Scientist: This site on an acyl-CoA thioesterase from Alphaproteobacteria poses a mixed chemical problem: an exposed strand edge needs hydrogen-bond partners, while the aromatic rings and acidic side chains beside it need quite different company. We have an 81-residue minibinder to fit against it.

Target sequence: MFTTCRTVRIEWGDCDPAGIVFYPRYFEMFDHSTVLLIEQALGMRKHKIYEHYGSGGWPSVETQAHFHLPIRFGDDVEIETAITTLGRSSFSLQHRLTLDGALAVEANETRVWVVRDPSRPYGLRAQAMPEDVVAHFSGR

Starting binder: GDDDDDFYLRVEAEFKKDDDGKKSATITIRWASRDEDDLPQERDPGRMVFVEPVPPDGNPFPLFRDVFDEIHRAFTSFFLS

Backbone model:
């Protein structure tokens, strides 16, 4: 399964007044890592993916994060992101955020491959992932 | 039909301390198409649950800032106490 890794420096804008990461920032960091993973797997930028596949994106239906250590201003963290499961129209990912080799946050999320459909609520409809998308997500 | 078209954001936070005194927290964010996700449960002082409707434009963040702040306050209090 396709995997990526990146380093993130924690800045004041990520934190509360005490210098602790404001927890929604973790979910934004994980969402960004998911976008980067998909772009790297498919070899194109998000907006080109939308054009090439007629894609409406990959909205999250559930994200669960387990927190073991607080992260503070000035920390350098590593975020490893991997696809863990491929369904027909859905796929799941795991994010592992480490500080100096210690697991601080682990998150699991499920995403759905959607296309634009103005006749549906929120303008989106689930669709089976294209065969080449499945191949790339598998690490082929 | 029409009532199946609405989406709700469920945010749940649970704070746990194991037998060795190690602290952990779990935060679950779920988009659901049903409004019955907040089932009656026994009160658990280490657990917070919020359920909010998602507007049709799909951007929940401006509507949920107070929920995020409340959970974050609990998070920092739990880990720094």
């Amino acid at each position: 399964m396709f995997t990526t890794c990146r380093t993130v420096r924690i800045e004041w804008g990520d934190c509360d007044p005490a210098g602790i990461v404001f927890y929604p920032r973790y979910f934004e960091m994980f969402d960004h890592s998911t976008v980067l993973l998909i772009e790297q797997a498919l070899g194109m930028r998000k907006h080109k993916i939308y054009e090439h596949y007629g894609s409406g994106g990959w909205p999250s239906v559930e994200t669960q994060a387990h927190f073991h250590l607080p992260i503070r201003f000035g920390d350098d963290v590593e975020i490893e992101t991997a696809i863990t499961t491929l369904g027909r129209s859905s796929f799941s990912l795991q994010h592992r955020l480490t500080l100096d080799g210690a697991l601080a946050v682990e998150a699991n999320e499920t995403r759905v491959w959607v296309v634009r459909d103005p006749s549906r609520p929120y303008g989106l409809r689930a669709q089976a992932m294209p065969e080449d998308v499945v191949a790339h997500f598998s690490g082929r | 039909g029409d009532d199946d078209d609405d989406f709700y954001l469920r945010v749940e936070a649970e704070f746990k301390k194991d037998d060795d005194g190690k602290k952990s927290a779990t935060i679950t964010i779920r988009w659901a198409s049903r409004d019955e996700d907040d089932l009656p449960q026994e009160r658990d002082p280490g657990r917070m649950v919020f359920v909010e409707p998602v507007p049709p434009d799909g951007n929940p963040f401006p509507l949920f800032r107070d929920v995020f702040d409340e959970i974050h306050r609990a998070f920092t209090s739990f880990f720094l106490s």

Colleague: All the structures and binding outcomes here are computed, not measured. The binder's second strand pairs with the target's strand from Val61 to Phe67, and its helix lies over the target's Asp16, Phe22 and Tyr23. Each variant changes the template, the best binder so far, and replaces it only if predicted to do better.

Scientist: How would you classify Thr28→Tyr, Pro56→Gly and Ile71→Val: enhancing, neutral or detrimental?

Colleague: Detrimental, by prediction. On the pairing strand, Thr28 hydrogen-bonds to target Gln64 and rests against target Glu62; tyrosine keeps only packing with Gln64. Glycine nearly loses the loop's contact with target Tyr122, while Val71 still reaches target Tyr23. Either loss could matter, and the template stays.

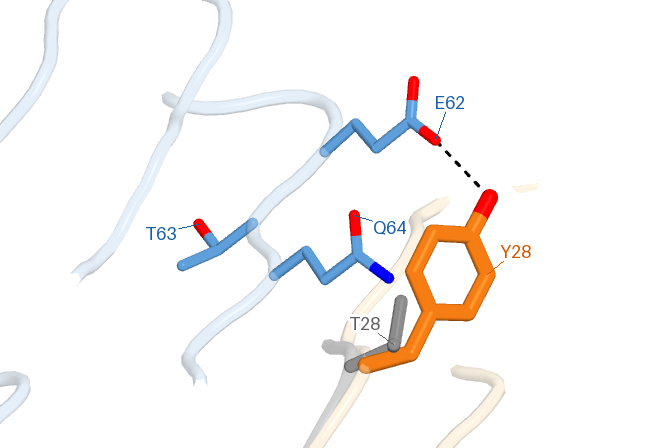
Thr28→Tyr beside target Glu62, Thr63 and Gln64, with the old side chain gray, the new one orange and target residues blue. Throughout, dashed lines are the polar contacts of just the one model drawn; the text goes by what most predictions agree on, which may be fewer bonds.

Scientist: I'm thinking about Ser24→Asp, Arg30→Glu and Phe68→Tyr. Worth it?

Colleague: Probably not; binding is predicted to fall. Asp24 gains a hydrogen bond to target His68, but Glu30 scarcely meets target Glu62, where arginine lay, perhaps because like charges repel. In the helix, Phe68 covers target Tyr23 and Pro24, whereas tyrosine keeps only Pro24.

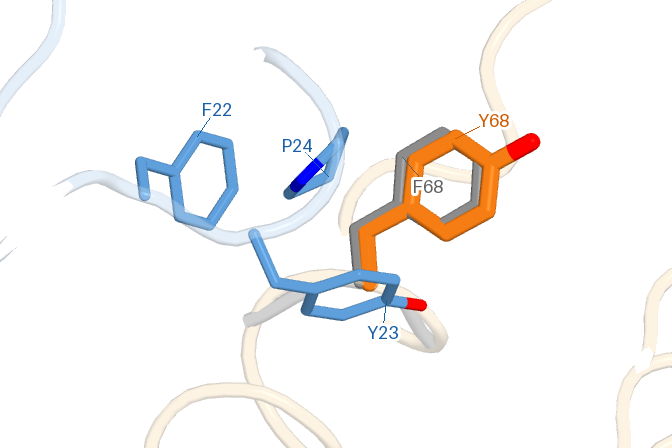
Phe68→Tyr near target Phe22, Tyr23 and Pro24.

Scientist: Would Asp5→Leu, Pro55→Ile and Pro56→Arg make this a weaker binder?

Colleague: Not weaker, just about equivalent in the prediction, so we keep the template. These loop changes give up contact with target Pro121 and loosen the hold on target Tyr122. Meanwhile, binder Asp3 finds a salt bridge with target Arg88 and a backbone bond with target Ala126, which may compensate.

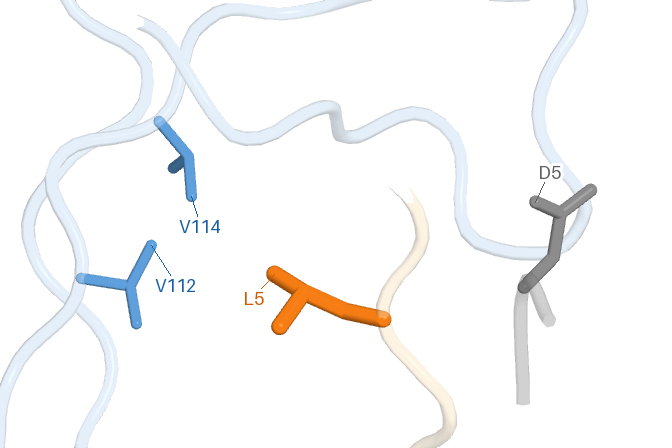
Asp5→Leu near target Val112 and Val114, with the old binder laid onto the new pose.

Scientist: Suppose I introduce Asp5→Lys, Pro56→Val and His72→Leu. What happens to binding?

Colleague: Predicted binding decreases. From the helix, His72 hydrogen-bonds to target Asp16 and to the backbone of target Tyr23. Leucine still lies against the target's Phe22 and Tyr23 rings, but its hydrocarbon side chain can make neither bond, a plausible cost. Lys5 also loses target Pro121, while Val56 retains target Tyr122.

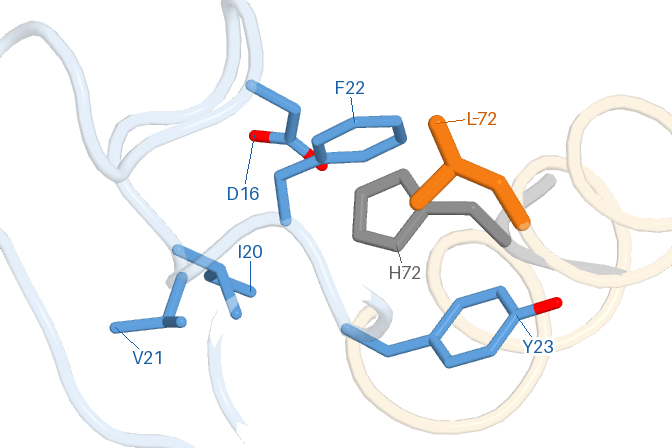
His72→Leu among target Asp16, Ile20, Val21, Phe22 and Tyr23.

Scientist: Does the variant with Phe68→Asp, Ile71→Met and Phe75→Lys bind more tightly than the template?

Colleague: No, far less tightly, as modelled. The original helix residues form a nonpolar face over target Tyr23, Pro24 and Phe67. Burying charges there would mean stripping away their water, which is probably costly. No reliable arrangement of the complex emerges, so the new contacts are unknown.

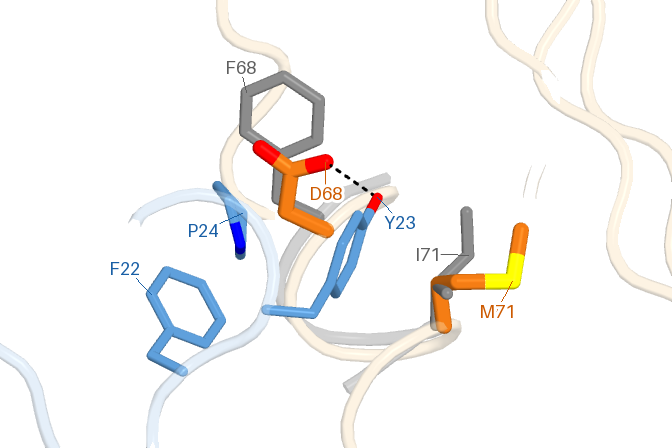
Phe68→Asp and Ile71→Met near target Phe22, Tyr23 and Pro24.

Scientist: Do Ala25→Thr, Thr26→Ser and Pro56→Trp improve the fit?

Colleague: No, binding is expected to worsen. Thr25 keeps its backbone bond to target Phe67 and adds packing. Ser26 still hydrogen-bonds to target His66 but, lacking threonine's methyl, no longer nestles against it or target Gln64. Trp56 trades target Tyr122 for target Pro59 and Val61. The added contacts apparently don't repay the losses.

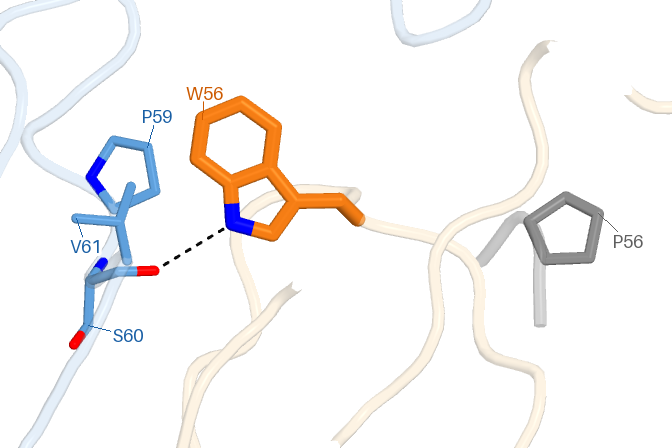
Pro56→Trp near target Pro59, Ser60 and Val61, with the old binder laid onto the new pose.

Scientist: Where would you place Asp5→Asn, Ile27→Leu and His72→Phe: enhancing, neutral or detrimental?

Colleague: Detrimental, the prediction says. Ile27 reaches from the strand into target Tyr23, Phe27 and Phe67, and leucine branches differently. Phenylalanine cannot make His72's hydrogen bonds, and Asp5 is a loop contact with target Pro121. The modelled complex is too uncertain to show which change matters.

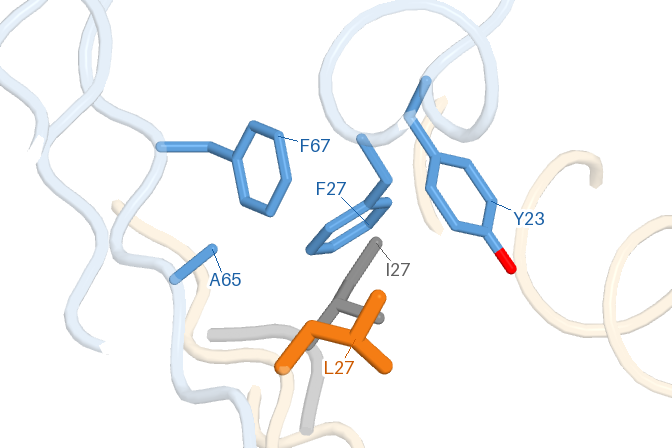
Ile27→Leu beside target Tyr23, Phe27, Ala65 and Phe67.

Scientist: Are Ile29→Arg, Phe75→Leu and Leu80→Val worth making?

Colleague: Not for binding; little change is expected, and they aren't kept. Arg29 preserves the backbone bond to target Thr63 and the contact with target Phe27, perhaps through its hydrocarbon stem. Leu75 holds target Phe67 and adds Tyr23, while Val80 holds target Ile20 and adds Pro70. Nonpolar coverage survives, which may explain the tolerance.

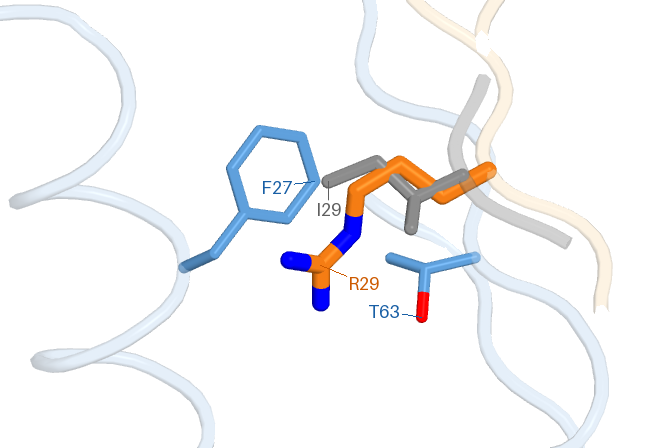
Ile29→Arg beside target Phe27 and Thr63.

Scientist: I wonder whether Ala25→Arg, Phe68→Ser and Ile71→Val make the binder weaker.

Colleague: Yes, much weaker by prediction, with no dependable placement on the target. Ala25 pairs with the backbone of target Phe67, where arginine might crowd the interface. Serine and valine both shrink the helix face over target Tyr23. Losing the ring at binder position 68 is a recurring suspect, though never tested alone.

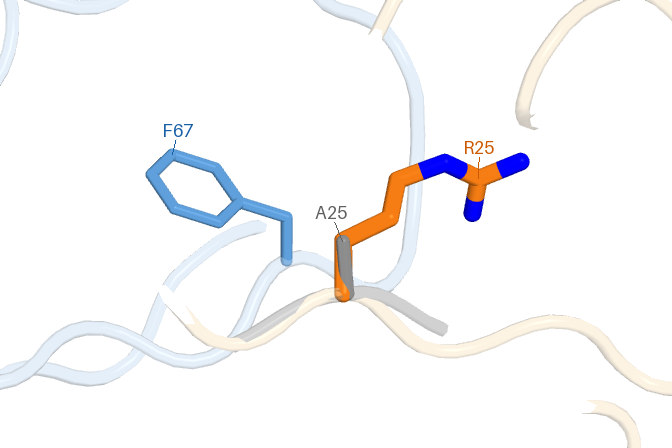
Ala25→Arg beside target Phe67.

Scientist: What happens to binding with Asp5→Ile, Ile27→Met and Ile29→Thr?

Colleague: Predicted binding stays about where it is, and so does the template. Both strand residues lose target Phe27 but keep their backbone bonds, and flexible Met27 still reaches target Tyr23 and Phe67. Ile5 settles against target Val114 and Ala126, and binder Asp4 forms a salt bridge with target Arg120, possibly offsetting the loss.

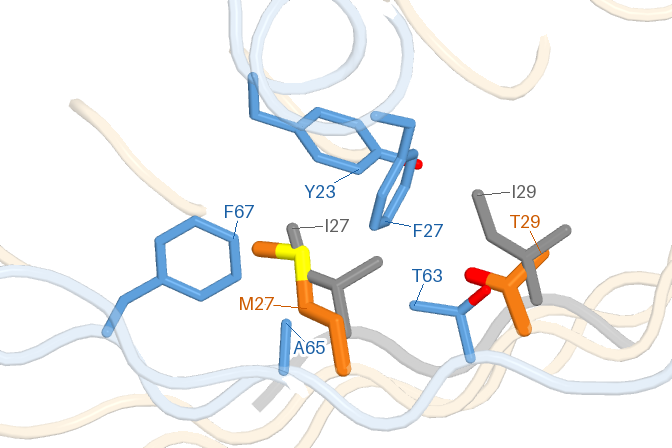
Ile27→Met and Ile29→Thr beside target Tyr23, Phe27, Thr63, Ala65 and Phe67.

Scientist: With Phe7→Val, Ser24→Trp and Phe79→Val, is binding tighter than the template's?

Colleague: No, it is predicted to be looser. Trp24 gains packing against target His68, but Val7, on the first strand, lacks the backbone bond to target Tyr122. Near the helix end, Val79 no longer reaches target Phe67, suggesting that this position needs a longer side chain.

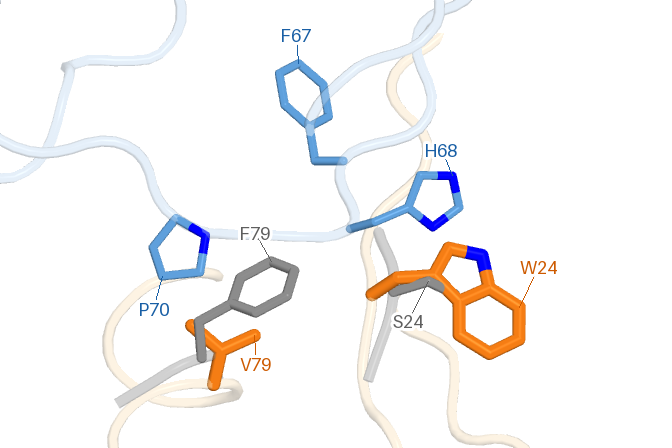
Phe79→Val and Ser24→Trp near target Phe67, His68 and Pro70.

Scientist: Do Ser24→Asp, Phe75→Trp and Leu80→Val improve complementarity?

Colleague: No, computed binding worsens. Asp24 only grazes the target, as serine does, and Val80 retains target Ile20. Trp75 keeps target Phe67 and adds Pro70, yet binder His72 and Thr76 lose packing with target Asp16 and Ile20, respectively. The larger ring may nudge the helix out of place.

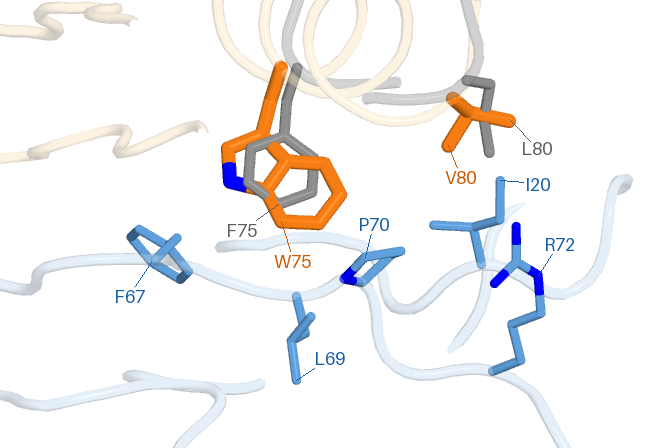
Phe75→Trp and Leu80→Val near target Ile20, Phe67, Leu69, Pro70 and Arg72.

Scientist: Classify Ser24→Thr, Trp31→Phe and Phe68→His for me: enhancing, neutral or detrimental?

Colleague: Enhancing, by prediction, and this becomes the template. Thr24 both hydrogen-bonds to and leans on target His68, which serine hardly reaches. Phe31 keeps the backbone bond to target Val61. The binder's new His68 preserves ring packing on target Tyr23 and Pro24 while adding a hydrogen bond to Tyr23. Combining packing with polar bonding may be the advantage at both 24 and 68.

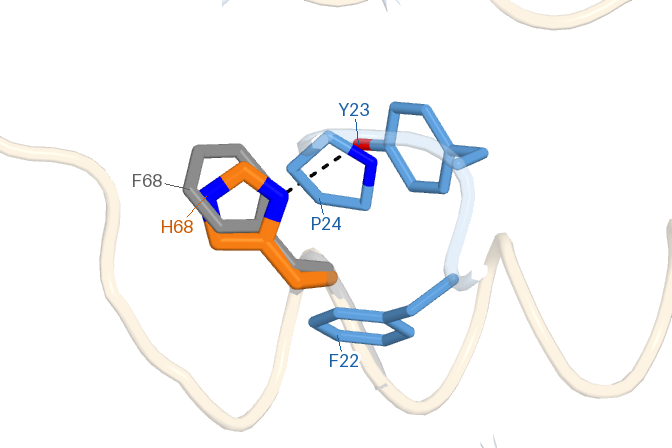
Phe68→His near target Phe22, Tyr23 and Pro24.

Scientist: On that template, are Asp5→Asn, Phe7→Ile and His72→Asn worth it?

Colleague: Probably, yes. A gain in binding is predicted, and all three carry forward. Asn5 restores contact with target Pro121, and Ile7 restores packing and a backbone bond with target Tyr122, contacts that had faded in the template. Asparagine's amide keeps histidine's bonds to target Asp16 and the Tyr23 backbone, and also packs against that tyrosine. This suggests position 72 needs hydrogen bonding more than a ring.

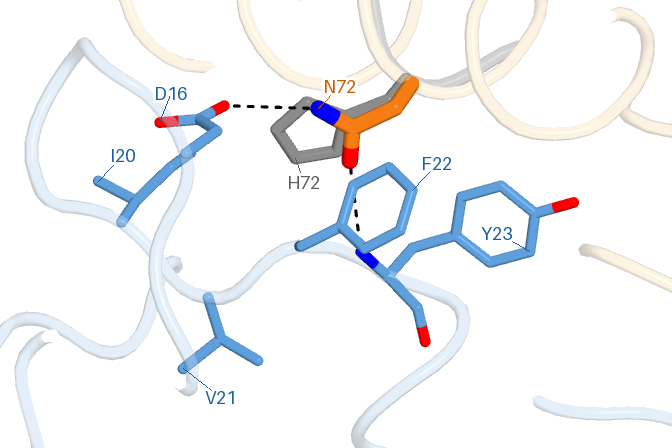
His72→Asn among target Asp16, Ile20, Val21, Phe22 and Tyr23.

Scientist: Could you tell me whether Ile29→Leu, Arg34→Asn and Phe64→His weaken binding?

Colleague: Not weaker; stronger, in fact, according to the prediction, so this is the new template. Leu29 meets target Phe27 and Thr63 as isoleucine does, and loop positions 34 and 64 have no lasting target contact before or after. Binder Phe31 gains target Ser60, and the backbone bond to target Tyr122 moves from binder Ile7 to Asp6. These contacts don't clearly explain the gain.

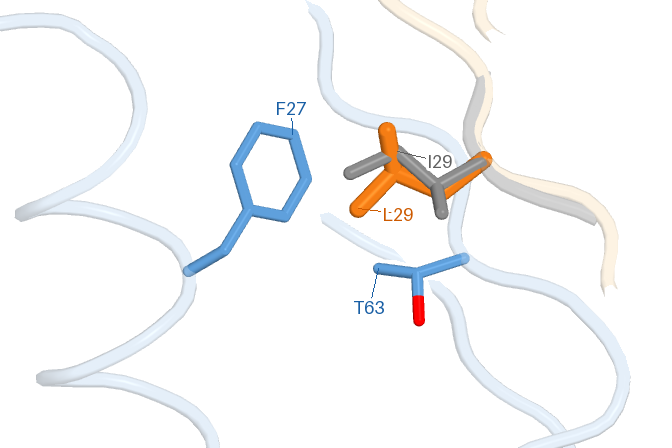
Ile29→Leu beside target Phe27 and Thr63.

Scientist: If I introduce Asp35→Pro, Glu52→Ala and Asp69→Glu, what happens to binding?

Colleague: It is predicted to decrease, so the template stands. The longer Glu69 reaches from the helix onto target Phe22, while loop position 35 and strand position 52 stay clear of the target. Contacts around target Tyr122 reshuffle, with binder Pro56 letting go. An effect on the binder's own fold is possible, but the cause is unclear.

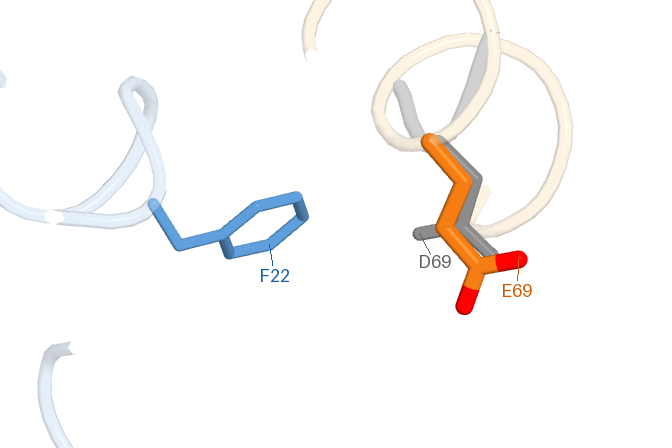
Asp69→Glu beside target Phe22.

Scientist: Which design comes out best overall?

Colleague: The one carrying Asp5→Asn, Phe7→Ile, Ser24→Thr, Ile29→Leu, Trp31→Phe, Arg34→Asn, Phe64→His, Phe68→His and His72→Asn. It is predicted to bind far better than the starting binder, with a confidently modelled interface.

Final binder: GDDDNDIYLRVEAEFKKDDDGKKTATITLRFASNDEDDLPQERDPGRMVFVEPVPPDGNPFPLHRDVHDEINRAFTSFFLS

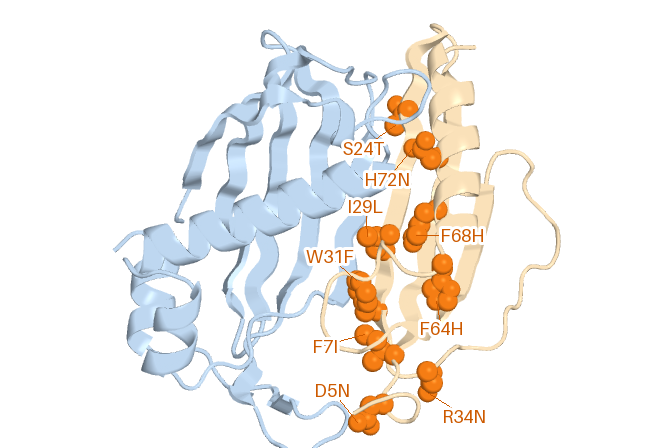
The whole final complex, with the target pale blue, the binder pale orange and side chains that differ from the start as orange spheres.

Scientist: So what does this target want from a binder?

Colleague: The changes come in groups, so individual preferences are inferences. The predictions favor backbone pairing from binder positions 25, 27, 29 and 31. Threonines at 24, 26 and 28 pack and hydrogen-bond with target His68, His66 and Gln64, and binder Arg30 complements target Glu62. Position 27 suits a nonpolar side chain reaching the target's rings, while 29 is more tolerant.

On the helix, they favor histidine at 68 for target Tyr23, asparagine at 72 for target Asp16, phenylalanine or leucine at 75, and phenylalanine at 79 for target Phe67. Loop contacts around target Tyr122 look more adaptable. They argue against charges on the helix's nonpolar face, small residues at 68 or 79, tryptophan at 75, an acid at 30, and side chains at 72 that cannot hydrogen-bond.